# Covering an Acid-Dotted Hydrophobic Patch on Flavodoxin with a Nanobody

The target was a flavodoxin from Porphyromonadaceae, a member of a family of small electron-carrying proteins that hold a flavin cofactor. The binder was a nanobody, the single variable domain of a heavy-chain antibody, which reaches its target mainly through three loops: CDR1, CDR2 and CDR3. The structures were computer models, and every verdict on binding came from a predicted quality of the interface, not from an experiment.

Target sequence: MKTIGLLYSKSTAFTAEVGARIAEAWGEGIEYVDIDTARLEDVEKHSALILGTPTYFNGELPSAWSEFLPEVEDADFTGKKVAIYGPGDQVGSPMSFADGVGILAEFFEALGAEIVGRTSEEGYSYEQSLAAREGSFLGLILDPTNQPELTDRRLSAWVKELKRELV

Starting nanobody sequence: QVQLVESGGGLVQAGGSLRLSCTASGRIRFLYKFAWFRQAPGKEREFLATVYWFADNTYYMDSVKGRFTISRDKGKNTVYLQMDSLKPEDTAVYYCTAKSLIIPGYTYWGQGTQVTVSS

A model of the two together, with the target as the first chain:
């Protein structure tokens, strides 16, 4: 069974809005997993994952993610592809720009996952980000505060590419 | 549990150098952000420098920028603070700290190591 797990918390408003748009654009074969209530088996059954997270003060994950990650910390994700998206504020948080995307990438890579859906750093202006690696981002970063006009184009292009990578 | 153990403190003359070490042990797989603090007698703890474990990102307070260098050795699970051009006002207990990816808001602290800079 080849299904995509779409993981985010409904309590993170912009992330949840983007998640809903991804699910609608994807159509069949994608299943929302609410990380506020999910168990390991709700994640293990999917061959690929799309994760959504904002970044909170000082580059931290929201509590929903920090409380969920221990549930899966001993799991084997070898053979799973993981794509990650999230908002950032490149002007308000230039030293920890979208760090949550980088944190999730590092966590799931440590479990054996292959991080896919990397994006260009072009068109962003920040100081430091844990999401940046070797000249590109480890996922899709959206900046609704400073670049709201770019959200639709960035998201649409990313979903189109992910469908190719995950099919 | 995570344990942080500092070493390398001691007595040094003004203008001299010391290198502090902080070795992490226990459940260290997800430690991602290390920092050094210090506390002089009768004063509050003072942040000095940060290094991220997975990237080469560092940050320094202006009071030590240019004199102190934070670094890491992944193979030894160790973070260093190289302190050059030491002044008597650098006399303090120096603490290593770490944050975990999976326990947000919580900070691990070492026991501290004394640095004394004499005239």
């Amino acid at each position: 069974m080849k299904t995509i797990g779409l993981l985010y918390s409904k309590s993170t408003a912009f992330t949840a809005e983007v998640g809903a748009r991804i699910a609608e654009a994807w159509g069949e074969g994608i299943e929302y997993v609410d990380i506020d209530t999910a168990r390991l088996e709700d994640v293990e059954k999917h061959s690929a994952l799309i994760l959504g997270t904002p970044t909170y003060f000082n580059g931290e994950l929201p509590s929903a993610w920090s409380e969920f990650l221990p549930e899966v910390e001993d799991a084997d994700f070898t053979g799973k592809k993981v794509a990650i998206y999230g908002p950032g504020d490149q002007v308000g948080s230039p030293m920890s720009f979208a760090d949550g995307v980088g944190i999730l990438a590092e966590f799931f890579e440590a479990l054996g996952a292959e991080i896919v859906g990397r994006t260009s750093e072009e068109g962003y202006s920040y100081e430091q980000s844990l999401a940046a690696r070797e000249g590109s981002f480890l996922g899709l970063i959206l900046d609704p505060t400073n670049q709201p006009e770019l959200t639709d184009r960035r998201l649409s292009a990313w979903v189109k590419e992910l469908k190719r990578e995950l099919v | 549990q995570v344990q942080l153990v500092e070493s390398g403190g001691g007595l040094v003359q003004a203008g001299g150098s010391l290198r502090l070490s902080c070795t992490a042990s226990g459940r260290i797989r997800f430690l991602y952000k290390f920092a050094w603090f210090r506390q002089a007698p009768g004063k509050e703890r003072e942040f000095l420098a940060t290094v991220y474990w997975f990237a080469d990102n560092t940050y320094y307070m202006d009071s030590v920028k240019g004199r102190f260098t934070i670094s890491r050795d992944k193979g030894k699970n160790t973070v260093y603070l190289q302190m050059d051009s030491l002044k008597p006002e650098d006399t303090a207990v120096y603490y290593c700290t770490a944050k975990s990816l999976i326990i947000p808001g919580y900070t691990y602290w070492g026991q501290g190591t004394q640095v004394t800079v004499s005239s």

Residues in both chains are numbered sequentially along the sequences shown, not by an antibody scheme.

The site posed a mixed chemical problem. Two target helices offered hydrophobic side chains, L69 and P70 on one, I103 and F107 on the other, but the acids E73 and E106 sat among them. Around the helices ran loops with their own character: E60 and L61 on one side, Q128, S129 and L130 on another. A binder had to cover the hydrophobic parts without stranding the charges.

The starting nanobody already addressed both. In CDR1, R27 formed a salt bridge with target E73, and F30 lay against E73 and F107. In CDR2, Y52 met L130, F54 met E106, and N57 hydrogen-bonded to Q128. In CDR3, L101 touched I103, while I102 sat among L69, P70 and F107. This was the first working design.

## CDR3 and CDR2 across the two helices

The opening step made the substitution I102H in CDR3. Regarding the target, the I102H variant was predicted to be about as good a binder as the working design. I102 had rested on target L69, P70 and F107; H102 kept only P70. Elsewhere, the binder's R29 gained a salt bridge with D74, Y32 reached I103, and N57 reached L130. Those new contacts may have offset the lost hydrophobic cover. The working design stayed as it was.

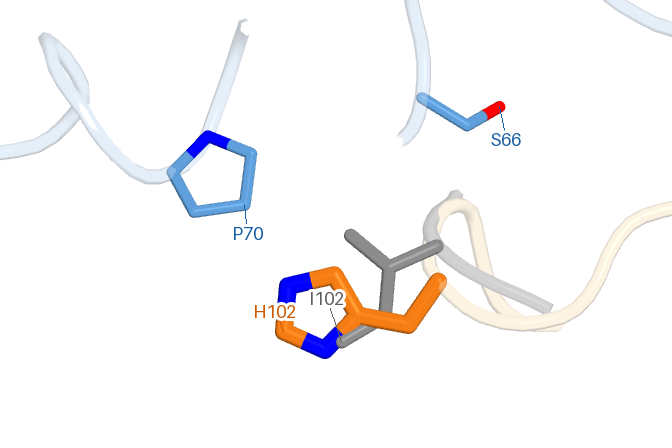
I102H, with the old binder laid onto the new pose: old side chain in gray, new one in orange, and target residues S66 and P70 in blue. These views use one predicted model apiece and draw its polar contacts as dashes; only those that persist from model to model count as bonds in the text.

The next step made the substitution A55W in CDR2. A55W against the working design, on predicted binding: advantage to the variant. A55 had made only slight contact with target L130. W55 lay against both E106 and L130, and its side chain hydrogen-bonded to the backbone of L130. The likely benefit was size, since a broad aromatic side chain can cover surface that alanine leaves open. A55W was carried forward.

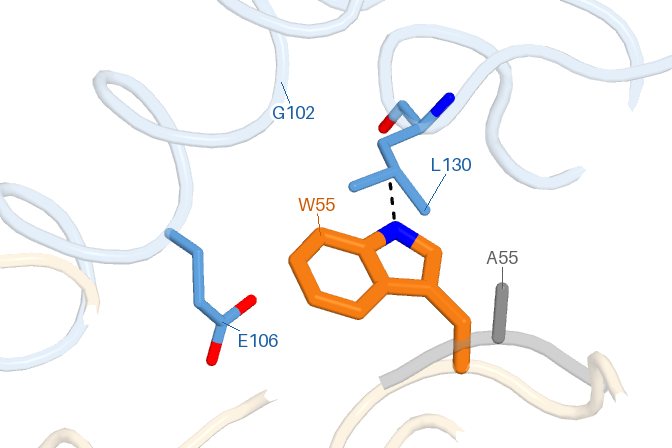
A55W in CDR2, with target residues G102, E106 and L130.

## CDR1 and CDR3 along the I103–F107 helix

The following step made the substitution Y32S in CDR1. Flag on Y32S: possible affinity loss, and a large one by the prediction. In the working design Y32 had only grazed target L130, and the model of the variant gave no placement for S32 that could be trusted. So slight a contact did not explain so large a drop, and the cause was left open. Y32 was kept.

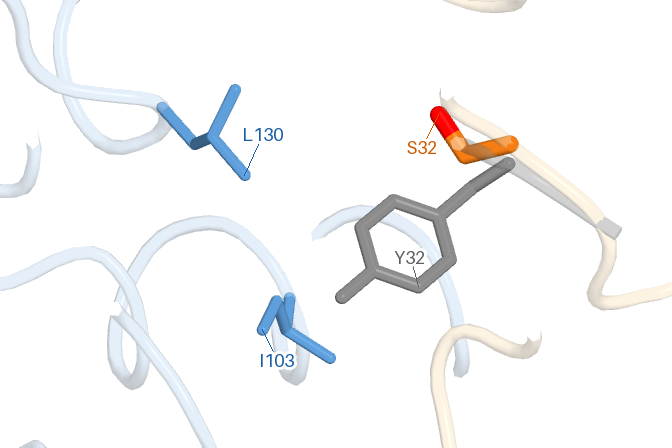
Y32S in CDR1, with target residues I103 and L130.

Also in CDR1, the next step made the substitution F30L. In this binder, F30L reduced predicted binding, by a plain margin. F30 had lain against target F107 and A110, and the model offered no reliable position for L30. Leucine is hydrophobic too, but it lacks the flat aromatic ring, which may have been what suited F107. The working design kept F30.

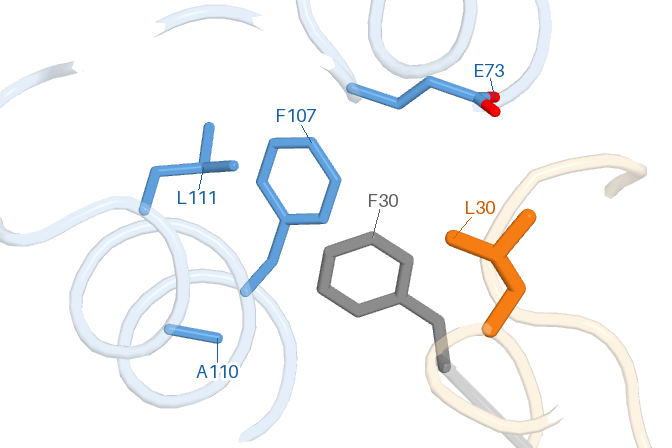
F30L in CDR1, with the variant laid onto the earlier design's pose and target residues E73, F107, A110 and L111.

Attention then moved to CDR3, with the substitution L101K. Per the run, L101K appeared to compromise predicted binding severely. L101 had been in contact with target I103, E106 and F107. The model could not settle where K101 went, so no replacement contacts could be read from it. A plausible reason was that a charged side chain is costly to place against hydrophobic residues such as I103 and F107, even with the acid E106 nearby. L101 stayed.

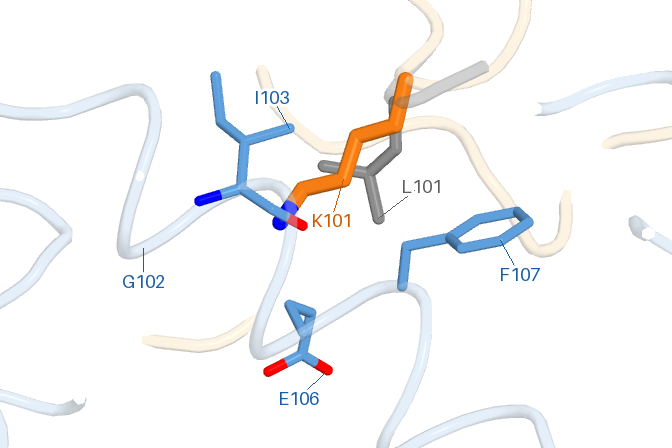
L101K in CDR3, with the variant laid onto the earlier design's pose and target residues G102, I103, E106 and F107.

## The Q128–L130 loop and its surroundings

This step made the substitution N57Y in CDR2. Regarding the target, the N57Y variant was predicted to be a far better binder than the working design. N57 had hydrogen-bonded to target Q128 and rested against it. Y57 still covered Q128, extended over L130, and used its side chain to hydrogen-bond to the backbone of S129. Two contacts also appeared elsewhere: the binder's Y32 met L130, and the backbone of G105 hydrogen-bonded to E60. Tyrosine probably suited this loop because it joins an aromatic surface to a polar hydroxyl. N57Y joined A55W in the working design.

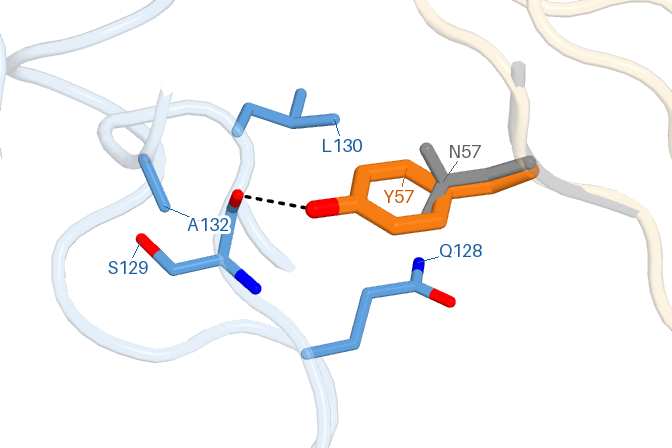
N57Y in CDR2, with target residues Q128, S129, L130 and A132.

The next step returned to CDR3 with the substitution L101H. L101H against the working design, on predicted binding: advantage to the working design, by a wide margin. L101 had touched target I103, E106 and F107. H101 kept I103 and gained a hydrogen bond from its own backbone to S66, but lost E106 and F107. The binder's Y32 also lost I103 and L130, and I102 lost L69. Histidine is more polar than leucine, a likely handicap beside I103 and F107. L101 was retained.

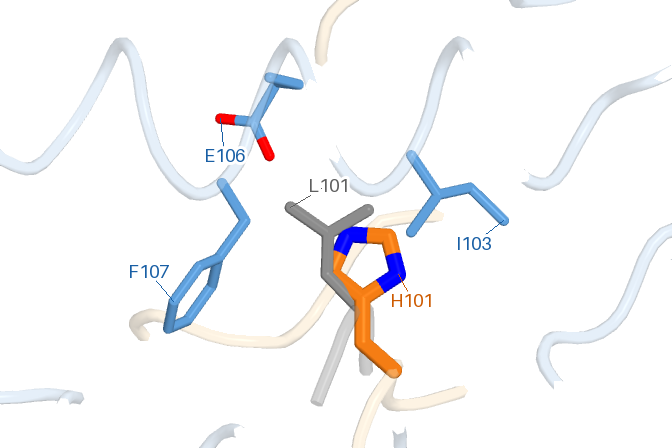
L101H in CDR3, with target residues I103, E106 and F107.

In CDR1, the step that followed made the substitution F30N. Flag on F30N: possible affinity loss, again predicted to be large. F30 had covered target F107 and A110. N30 still touched F107 and hydrogen-bonded to E73, while the binder's R27 gained a salt bridge with D74 and P104 reached E60. Against these gains, R29 lost its hydrogen bond to the backbone of A110, Y32 lost I103, and I102 lost E73. The small polar side chain probably could not replace the hydrophobic cover that F30 had given. F30 remained.

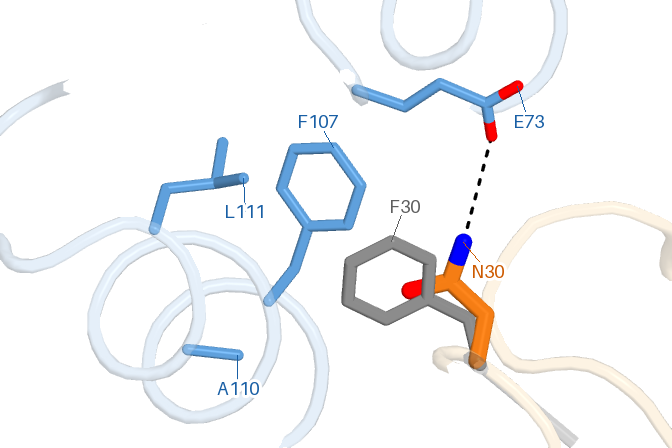
F30N in CDR1, with target residues E73, F107, A110 and L111.

Back in CDR2, the next step made the substitution W55R. In this binder, W55R sharply reduced predicted binding. W55 had covered target E106 and L130 and hydrogen-bonded to the backbone of L130. On paper R55 looked well connected: a salt bridge with E106, hydrogen bonds to the backbones of L130 and A132, and continued contact with L130. But it also brought its positive charge close to the target's R133, and like charges repel, which may have been the main cost. Meanwhile the binder's Y32 lost I103, and L101 lost E106 and F107. W55 was kept.

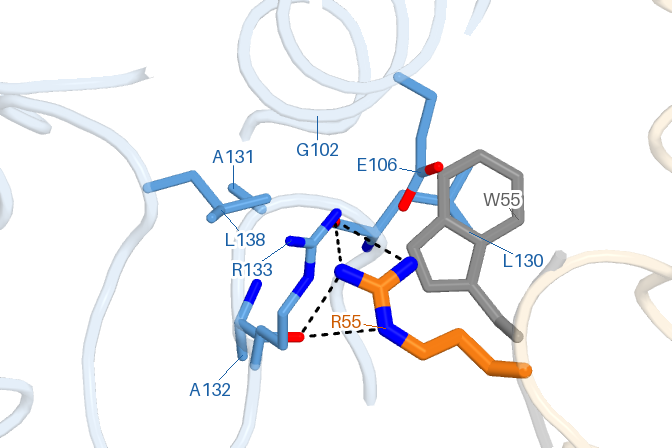
W55R in CDR2, with target residues G102, E106, L130, A131, A132, R133 and L138.

## CDR3 and CDR1 around I103

The next step made the substitution L101I in CDR3. Per the run, L101I appeared to boost predicted binding. L101 had met target I103, E106 and F107; I101 kept I103 and F107 and let go of E106. The binder's W55 gained contact with I103, while Y32 lost L130. Isoleucine is as hydrophobic as leucine but branches closer to the backbone, and that shape may have fitted better here. L101I entered the working design alongside A55W and N57Y.

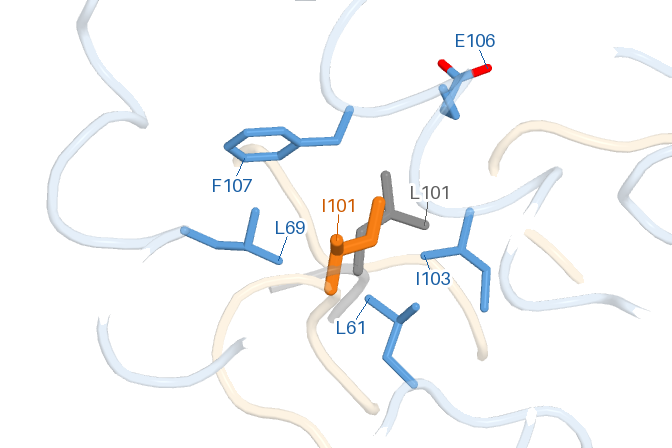
L101I in CDR3, with target residues L61, L69, I103, E106 and F107.

In CDR1, the step after it made the substitution Y32F, which removes only a hydroxyl. Regarding the target, the Y32F variant was predicted to be a far worse binder than the working design. Both Y32 and F32 lay against target I103, and no other contact was seen to change. The hydroxyl evidently mattered to the prediction, but the contacts did not show why. Y32 stayed in place.

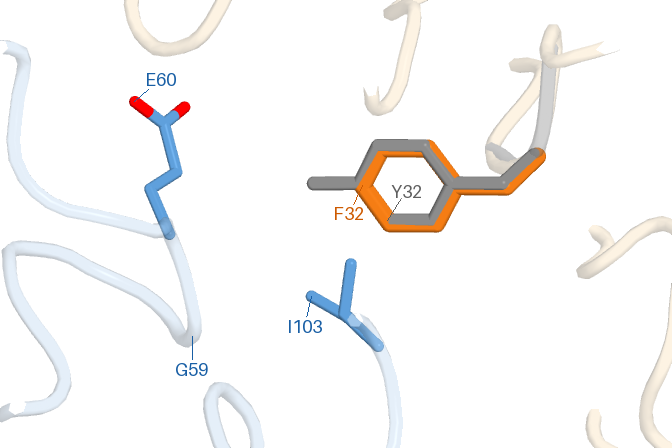
Y32F in CDR1, with target residues G59, E60 and I103.

## Revisiting the loop and helix contacts

This step made the substitution Y57K in CDR2. Y57K against the working design, on predicted binding: advantage to the working design, by a plain margin. Y57 had covered target Q128 and L130 and hydrogen-bonded to the backbone of S129. K57 preserved Q128 and the bond to S129 but lost L130. Lysine has no aromatic surface to lay over that leucine, a reasonable explanation for the drop. Y57 was retained.

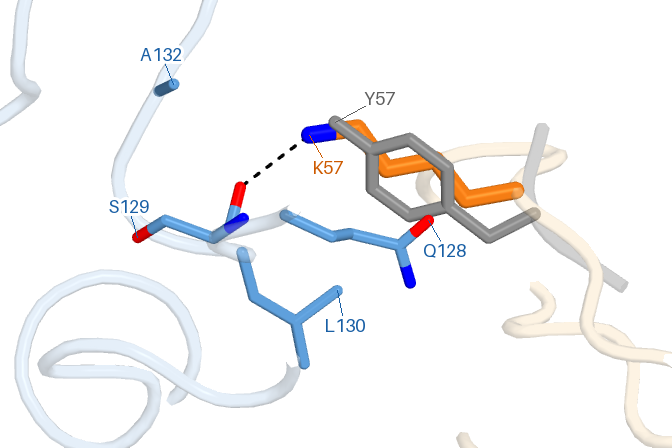
Y57K in CDR2, with target residues Q128, S129, L130 and A132.

The next step made the substitution I101P in CDR3. Flag on I101P: possible affinity loss, of plain size in the prediction. I101 had touched target I103 and F107. P101 kept I103 and hydrogen-bonded through its backbone to S66, but lost F107. Among its neighbors in the binder, Y32 gained L130 and P104 gained S63, while W55 lost I103, K99 lost its packing against E60, and P104 lost L61. Proline is hydrophobic but smaller than isoleucine, so it may simply have covered too little. I101 stayed.

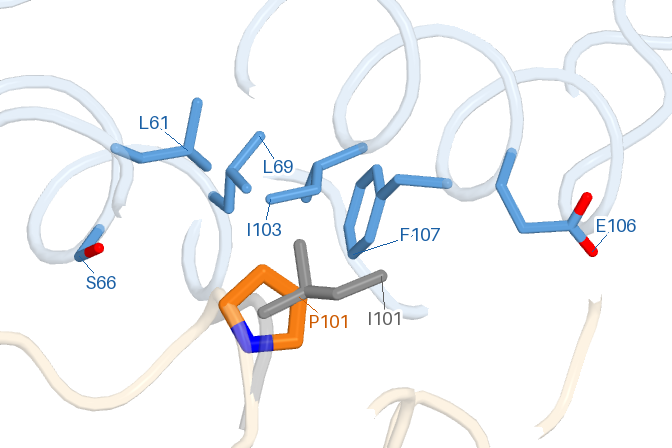
I101P in CDR3, with target residues L61, S66, L69, I103, E106 and F107.

F30L was then tested a second time, now with W55, Y57 and I101 in place. In this binder, F30L greatly reduced predicted binding. F30 had lain against target F107 and A110; L30 held on to F107 alone. Around it, the binder's R29 lost its hydrogen bond to the backbone of A110, K99 lost its packing against E60, and I101 lost F107. The missing aromatic ring remained the likeliest reason. F30 was kept.

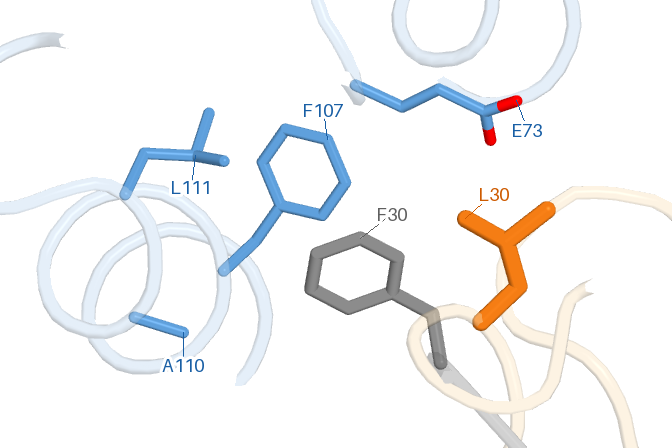
F30L in CDR1 of the later working design, with target residues E73, F107, A110 and L111.

## CDR3 beside E60 and L69

The next step made the substitution K99I in CDR3. Per the run, K99I appeared to compromise predicted binding heavily. K99 had packed against target E60 and formed a salt bridge with it; I99 had no steady contact with the target. The backbone of I101 gained a hydrogen bond to S66, but I102 lost E73, P104 lost L61, and the backbone of G105 lost its bond to E60. An uncharged side chain could not pair with the acid, which probably accounted for much of the loss. K99 remained.

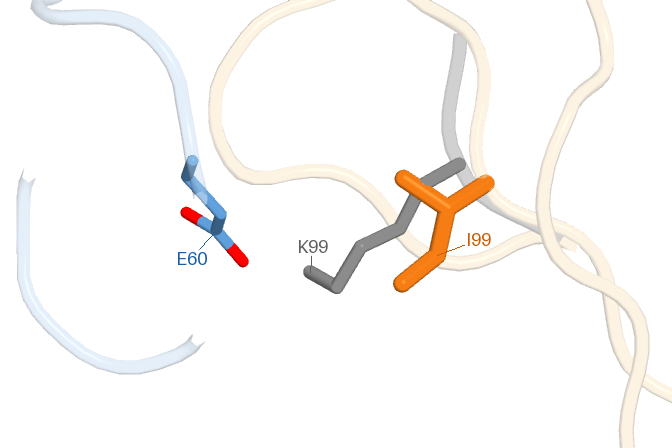
K99I in CDR3, with target residue E60.

Close by, the following step made the substitution G105R. Regarding the target, the G105R variant was predicted to be a far worse binder than the working design. The backbone of G105 had hydrogen-bonded to target E60, whereas R105 made only fleeting contact there, despite its opposite charge. The binder's K99 lost its packing against E60, I102 lost E73, and P104 lost L61. A long side chain where glycine has none may have crowded this part of the loop. G105 was retained.

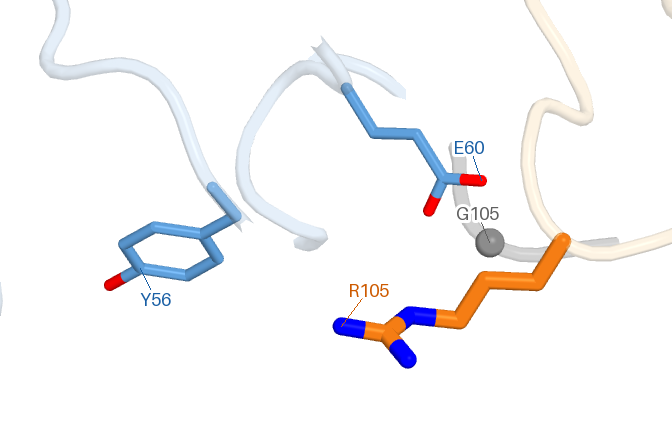
G105R in CDR3, with target residues Y56 and E60.

The next step made the substitution I102L in CDR3. I102L against the working design, on predicted binding: roughly a tie. I102 and L102 touched the same target residues, L69, P70, E73 and F107. The two side chains are alike in size and hydrophobicity, which fits the result. The working design kept I102.

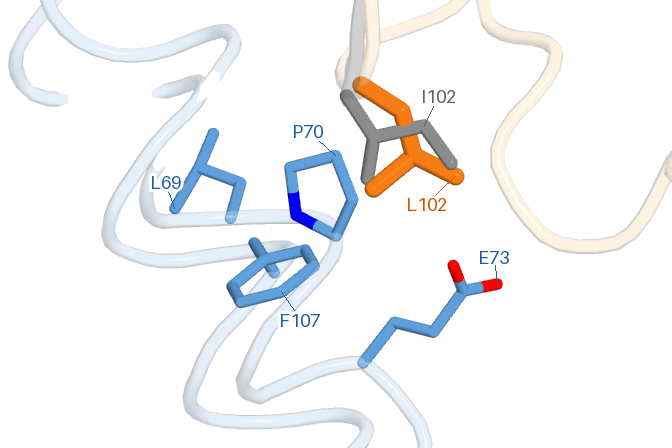
I102L in CDR3, with target residues L69, P70, E73 and F107.

## The resulting design and what this target wants

The best design overall was the one carrying A55W, N57Y and L101I, predicted to be a far better binder than the starting nanobody.

Final nanobody sequence: QVQLVESGGGLVQAGGSLRLSCTASGRIRFLYKFAWFRQAPGKEREFLATVYWFWDYTYYMDSVKGRFTISRDKGKNTVYLQMDSLKPEDTAVYYCTAKSIIIPGYTYWGQGTQVTVSS

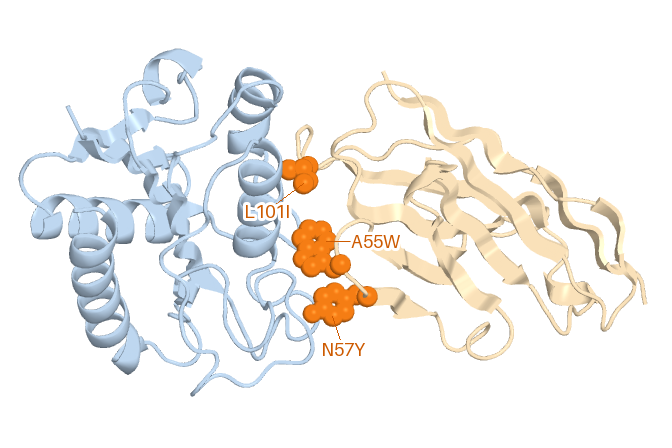
The whole final complex, with the target in pale blue, the nanobody in pale orange, and the side chains that differ from the start as orange spheres.

In the predictions, this target favored a binder that laid hydrophobic and aromatic side chains over its helices and the L130 loop, and placed charge only where a partner waited. CDR2 carried the largest predicted gain. Position 57 favored tyrosine, which covered Q128 and L130 and bonded to the backbone of S129; asparagine and lysine reached less of that surface. Position 55 favored tryptophan over E106 and L130. Arginine there was predicted to be much weaker, even with a salt bridge to E106, so an attractive pair was no guarantee when R133 lay close by.

Against I103 and F107, position 101 favored a hydrophobic, branched side chain, with isoleucine ahead of leucine. Lysine, histidine and proline all fell behind. Position 30 favored phenylalanine against F107 and A110, as neither leucine nor asparagine held up. Position 102 was more forgiving: leucine matched isoleucine, and histidine did so in the starting design, though it was not retested later.

Near E60, the predictions favored keeping lysine at 99 for its charge and glycine at 105 for its backbone bond and lack of bulk. Tyrosine at 32 was also best left alone, although the contacts never explained why both serine and phenylalanine cost so much. R27, R29, K33, Y52, F54 and P104 also touched the target in the final model, but none of them was varied, so their importance remained untested.